# Designing a minibinder against a bacterial molybdopterin dinucleotide-binding domain-containing protein

Target sequence: MTISDLRPGLMVSQYIATRSGDAERGPLIRVHPSEARKRLVEDGELVWVYTPRRHELAVLVVDDSVSPGTVVARDIAGVAPTEIIRVVKHDFDAGRSTKNLG

Starting minibinder sequence: GVVEVEVEEDAKSIEELYKALFKAYRRFRRRAKGKKNEKIEVKFKLRNRDDPDDDKIIRFKAESLAELVRLFQEIVEENENHDYNLIIRLKAQ

The target site combines a nonpolar patch on strands (Leu46, Trp48, Leu57, Val59) with neighboring loops and acidic residues such as Glu42 and Glu56. The binder meets it with two helices, the first carrying Tyr18, Phe22, Tyr25, Arg26 and Arg29, the second Ala66, Val69, Arg70 and Gln73. All structures and binding outcomes here are predicted from modeled complexes, not measured.

Each design is built from, and compared with, the best design so far. Replacements always refer to the binder.

## Arg26Glu + Gln73Glu

What does an acid on each helix do?

Result: Predicted affinity decreases sharply, and no reliable pose emerges. Arg26 had formed a salt bridge with target Asp93, and Gln73 a hydrogen bond to the target's Leu57 backbone. Glutamate can replace neither and may be repelled by nearby acids.

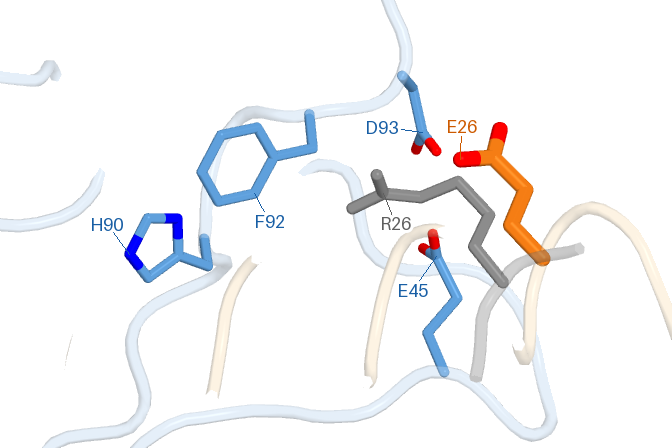
Arg26Glu overlaid on the earlier pose near target Asp93, with the old side chain gray, the new orange and target residues blue. Throughout, dashed lines are the polar contacts of just the one model drawn; some don't hold up in repeat predictions, and the text doesn't count them.

## Tyr25Leu + Gln73Gly

How do smaller residues fare on both helices?

Result: Predicted binding is weaker. Leu25 still touches target Leu46 but, lacking a hydroxyl, loses the hydrogen bond to the target's Gly44 backbone. Gly73 gives up its predecessor's hydrogen bond too.

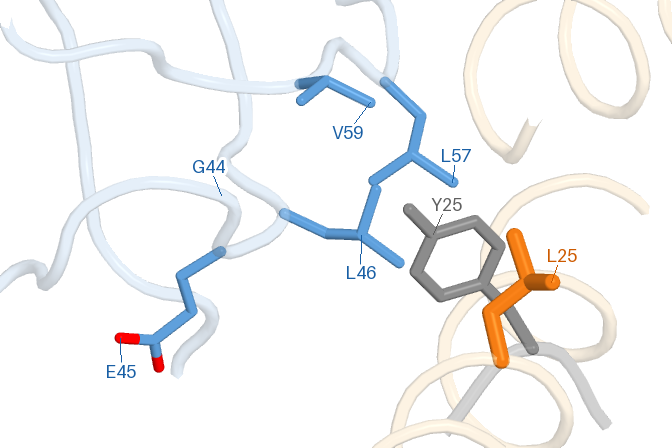
Tyr25Leu beside target Gly44, Glu45 and Leu46.

## Leu21Trp + Tyr25Phe

What follows from these aromatic replacements on the first helix?

Result: The design is far inferior by the score, with no dependable pose. Both original residues rested on target Leu46. Tryptophan may crowd that spot, while phenylalanine cannot hydrogen-bond to target Gly44.

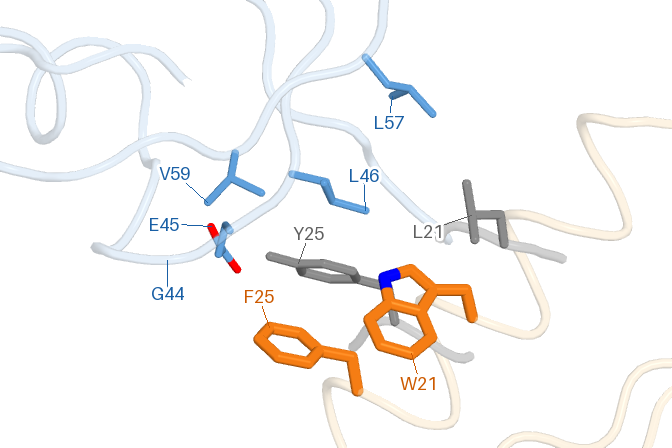
Leu21Trp + Tyr25Phe near target Gly44 and Leu46.

## Tyr18Arg + Leu65Met

What do long, flexible side chains do here?

Result: Predicted affinity is about unchanged, so neither is kept. Arg18 lies against target Trp48 and Leu57 as tyrosine did. Met65, on the second helix, packs against target Leu46 and Val59, where leucine only grazed Val59. The pose shifts, however, and other packing is lost.

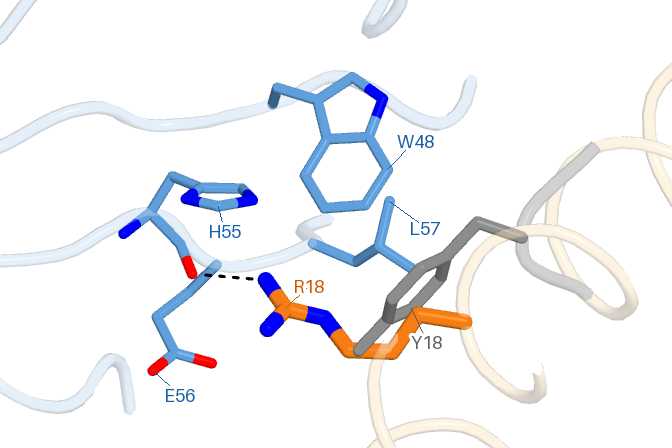
Tyr18Arg beside target Trp48 and Leu57.

## Arg29Phe + Gln73Trp

Can aromatic rings stand in for polar side chains?

Result: Predicted binding is much weaker, and the placement is uncertain. Phenylalanine cannot reproduce Arg29's salt bridge with target Glu42 or its hydrogen bond to the target's Asp43 backbone. Trp73 may be too bulky beside target Leu57.

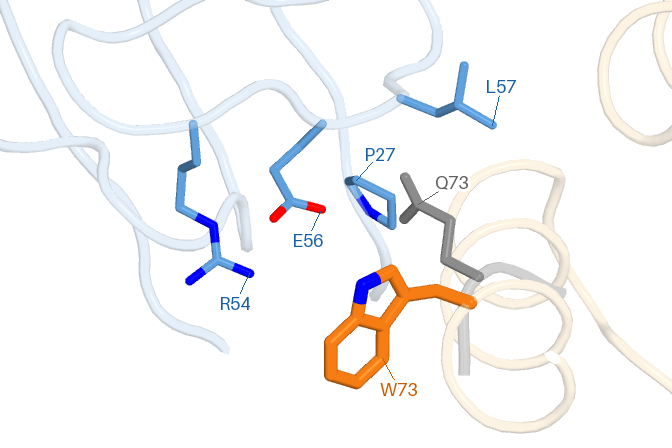
Gln73Trp overlaid on the earlier pose near target Glu56 and Leu57.

## Arg26Lys + Ala66Trp

What if one positive residue replaces another while an alanine grows?

Result: Predicted affinity decreases greatly, with no trustworthy pose. Lysine retains the charge that paired with target Asp93. Crowding is the likelier problem, since little Ala66 sat directly against target Gly26.

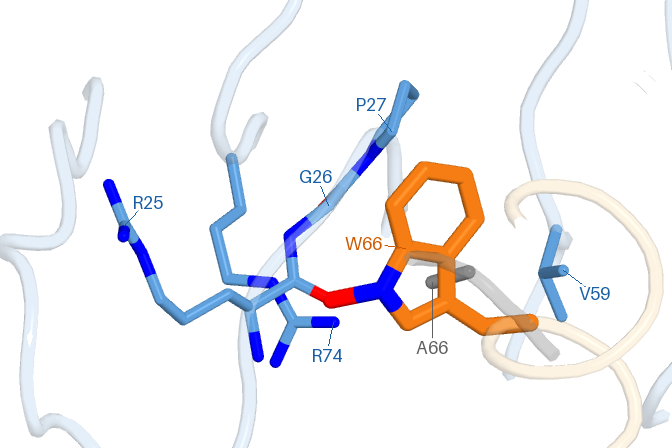
Ala66Trp near target Arg25, Gly26 and Pro27.

## Arg26Gln + Ser64Pro

What happens with a neutral residue at 26 and proline in a loop?

Result: The design is roughly level by the score and is set aside. Gln26 loses the salt bridge to target Asp93, and Pro64 loses serine's faint contact with target Arg25. That bridge seems dispensable, though new packing by binder Leu65 and Arg70 may compensate.

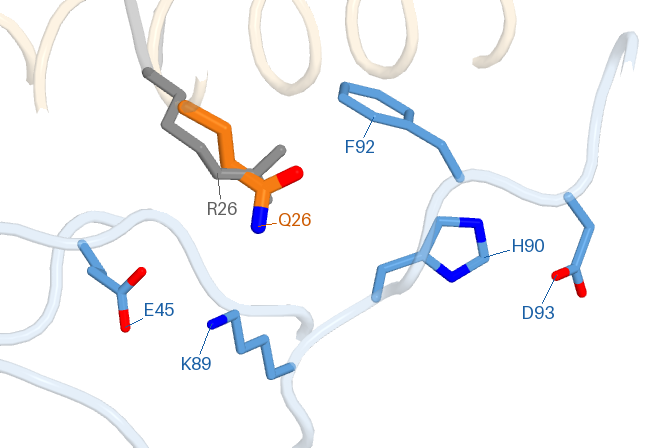
Arg26Gln near target Glu45, Phe92 and Asp93.

## Phe22Arg + Arg26Ile

What if the first helix's positive charge moves one turn?

Result: Predicted binding is weaker. Phe22 covered target Leu46, Trp48, Leu57, His90 and Phe92. Arg22 keeps only Leu46 and adds a hydrogen bond to the target's Lys89 backbone, while Ile26 makes no lasting contact. A charge probably suits this nonpolar patch poorly.

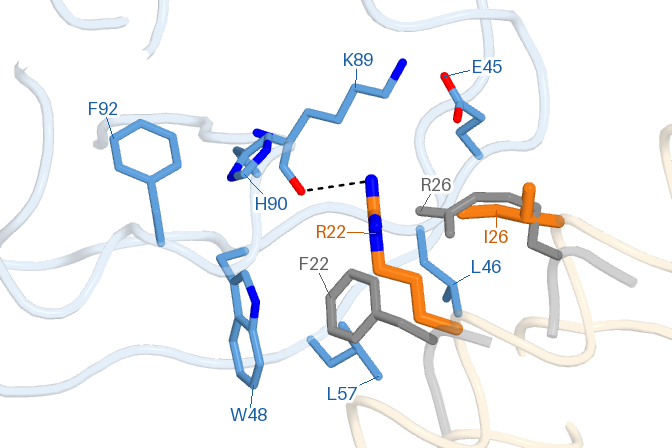
Phe22Arg + Arg26Ile near target Leu46, Trp48 and Lys89.

## Phe22Val + Leu65Met

How does valine at 22 combine with methionine at 65?

Result: Predicted affinity increases, making this the best design so far. Val22 touches only target Leu46 and Leu57, while Met65 packs against target Leu46 and Val59. Binder Glu15 gains a hydrogen bond to target His55. Met65 brought no net gain alongside Arg18, so valine may help the helices settle, but its effect is not isolated.

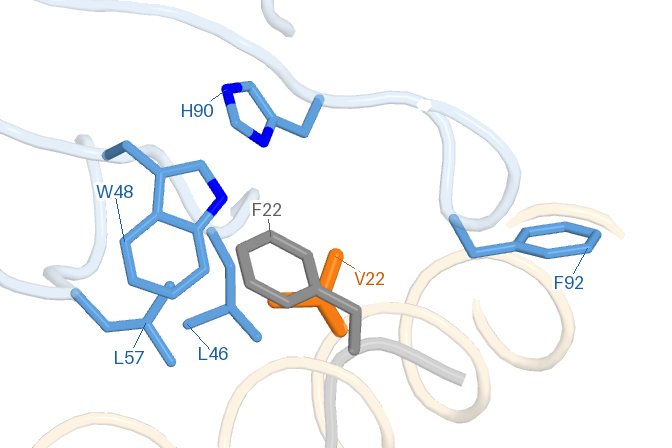
Phe22Val beside target Leu46, Trp48 and Leu57.

## Val22Trp + Gln73Asn

What about enlarging position 22 while shortening 73?

Result: Predicted binding is far weaker. Trp22 reaches target His90 but leaves Leu57, and binder Glu15 loses its hydrogen bond. Asn73 only brushes target Glu56, as Gln73 now does, which casts suspicion on the large ring.

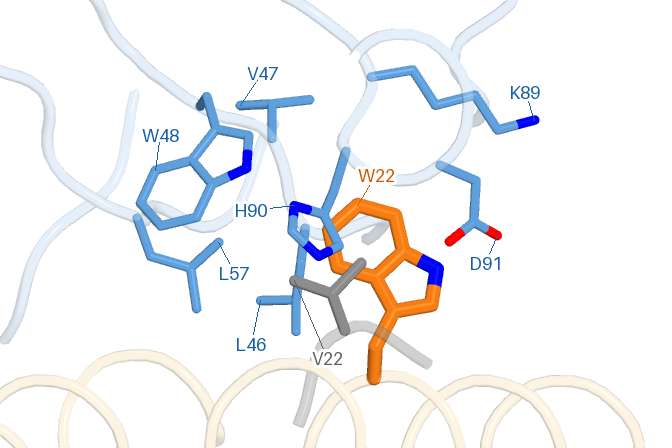
Val22Trp near target Leu46, Leu57 and His90.

## Tyr18Leu + Val22Tyr

What if tyrosine moves from 18 to 22?

Result: By the score, this design is much inferior. Leu18 keeps target Leu57 but loses Trp48. Tyr22, like tryptophan, trades target Leu57 for His90, suggesting that large rings sit poorly here.

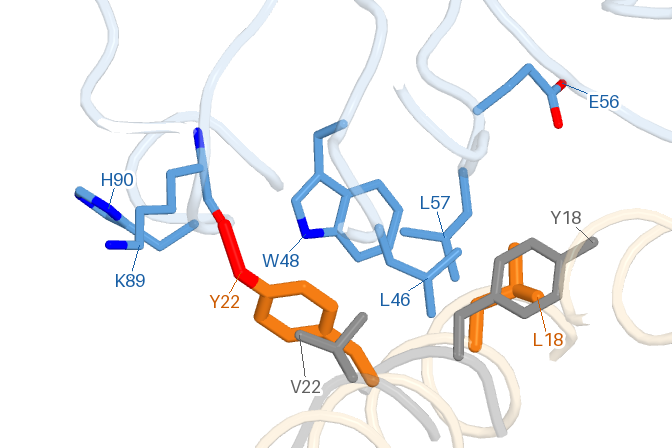
Tyr18Leu + Val22Tyr near target Trp48, Leu57 and His90.

## Lys23Ile + Ala66Tyr

How do isoleucine on the first helix and tyrosine on the second fare?

Result: Predicted affinity decreases steeply, and no convincing pose is found. Lys23 had no stable target contact, whereas Ala66 nestled against target Gly26 and Val59. This again suggests little room at 66.

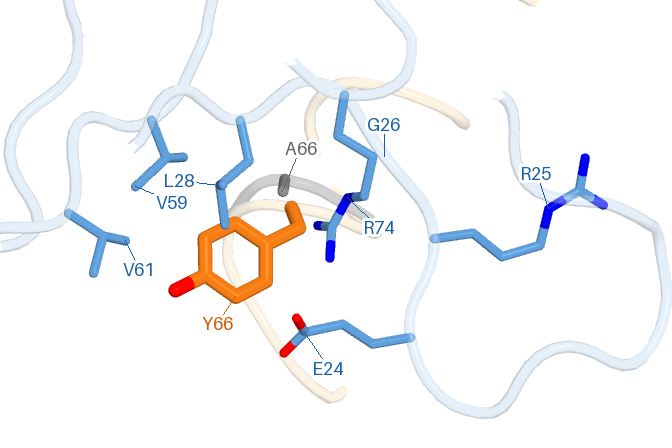
Ala66Tyr near target Gly26 and Val59.

## Glu16Gln + Glu67Asp

What comes of neutralizing one helical glutamate and shortening another?

Result: Predicted binding is stronger, and both replacements carry forward. Position 16 stays clear of the target. Where Glu67 skimmed target Arg25, Asp67 forms a backbone-to-backbone hydrogen bond with it, although binder Glu15 loses its bond to target His55. The shorter side chain may ease the backbone's approach.

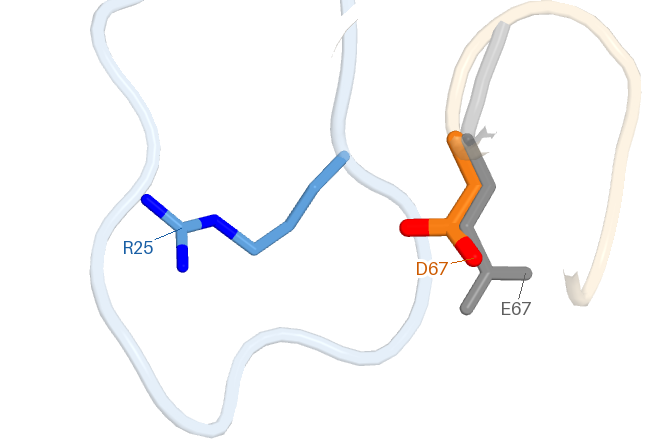
Glu67Asp beside target Arg25.

## Ile40Phe + Glu80Pro

What do replacements in a strand and a loop do?

Result: This design is superior by the score and becomes the best design so far. Neither position holds a target contact before or after. Binder Glu77 gains a salt bridge with target Arg54, though it also nears the like-charged Glu56. Any benefit is presumably indirect, perhaps through the binder's fold.

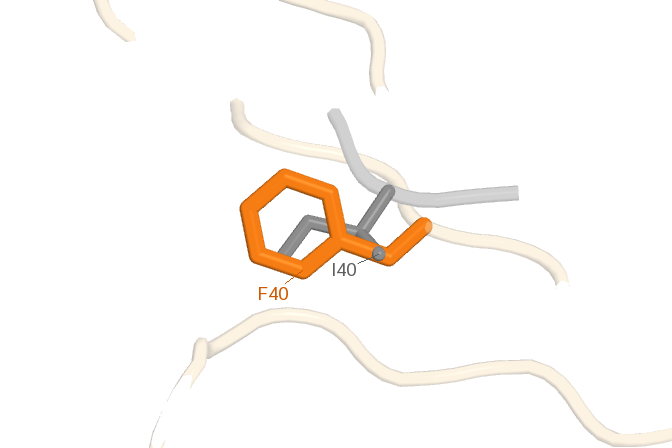
Ile40Phe, with no target residue close enough to draw.

## Glu15Asp + Lys19Arg

Do charge-preserving replacements on the first helix matter?

Result: Predicted affinity holds about steady, and neither is retained. Both positions previously lacked firm contacts. Asp15 now grazes target Ser97 and Thr98, and Arg19 rests on target Ala94, peripheral contacts that apparently add little.

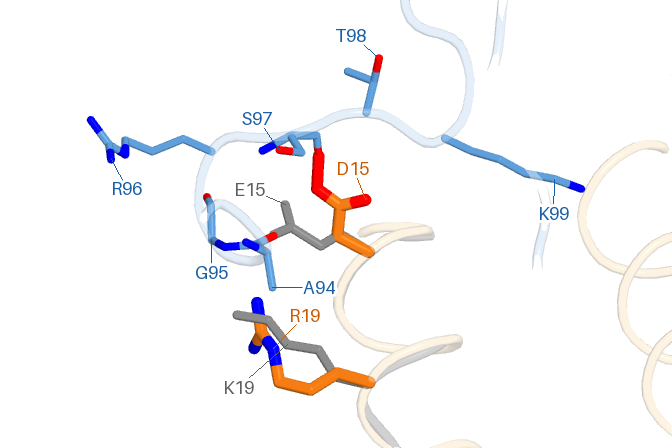
Glu15Asp + Lys19Arg near target Ala94, Ser97 and Thr98.

## Arg29His + Arg70Asn

What if each helix gives up an arginine?

Result: Predicted binding is much weaker. His29 keeps the hydrogen bond to the target's Asp43 backbone but loses the one to Gly44 and the Glu42 salt bridge, probably being too short and mostly uncharged. Asn70 escapes the like charge of target Arg25 but stops packing against it. Binder Glu77 also loses its salt bridge.

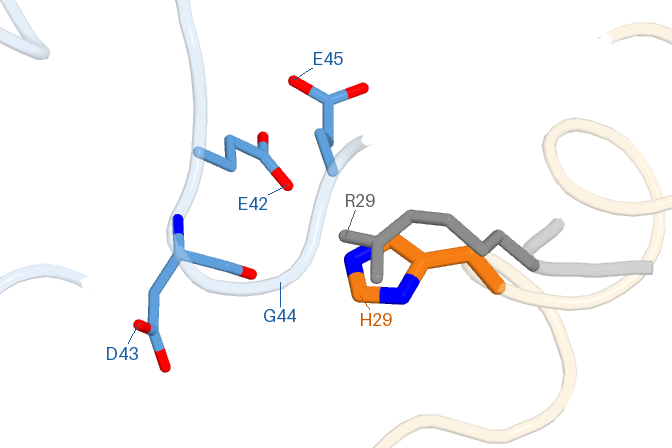
Arg29His beside target Glu42, Asp43 and Gly44.

## The resulting design

The best design overall carries Glu16Gln + Phe22Val + Ile40Phe + Leu65Met + Glu67Asp + Glu80Pro. Its predicted binding is far stronger than the starting design's, and its interface is modeled with confidence.

Final sequence: GVVEVEVEEDAKSIEQLYKALVKAYRRFRRRAKGKKNEKFEVKFKLRNRDDPDDDKIIRFKAESMADLVRLFQEIVEENPNHDYNLIIRLKAQ

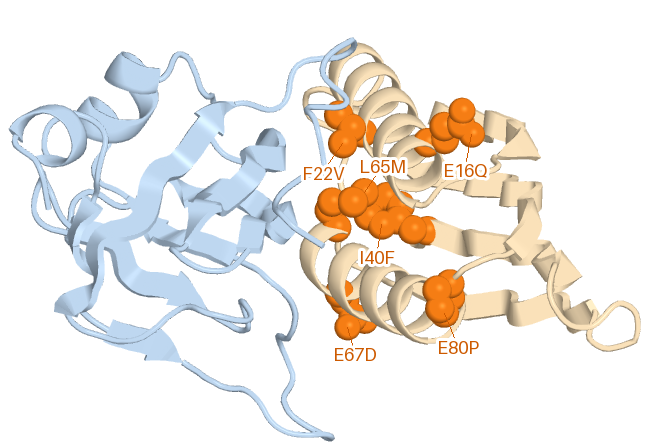
The final complex, with the target pale blue, the binder pale orange and changed side chains as orange spheres.

## What this target wants

Replacements came in pairs, so individual preferences are inferences. On the target's nonpolar patch, the predictions favor compact Val22 against Leu57, flexible Met65 against Leu46 and Val59, and Val69 against Pro27 and Leu57. Position 18 appears to want enough reach for target Trp48, which tyrosine or arginine supplies.

Around that patch, they favor Tyr25 hydrogen-bonding to target Gly44, and Arg29 engaging target Glu42 and the adjacent backbone. Small Ala66, Asp67 and Arg70 fit the target's Arg25–Gly26 loop, while Gln73 hydrogen-bonds to target Glu56 and Glu77 pairs with target Arg54.

The predictions argue against large rings at 66, tryptophan, tyrosine or arginine at 22, removing Tyr25's hydroxyl or Arg29's charge, and placing acids at both 26 and 73.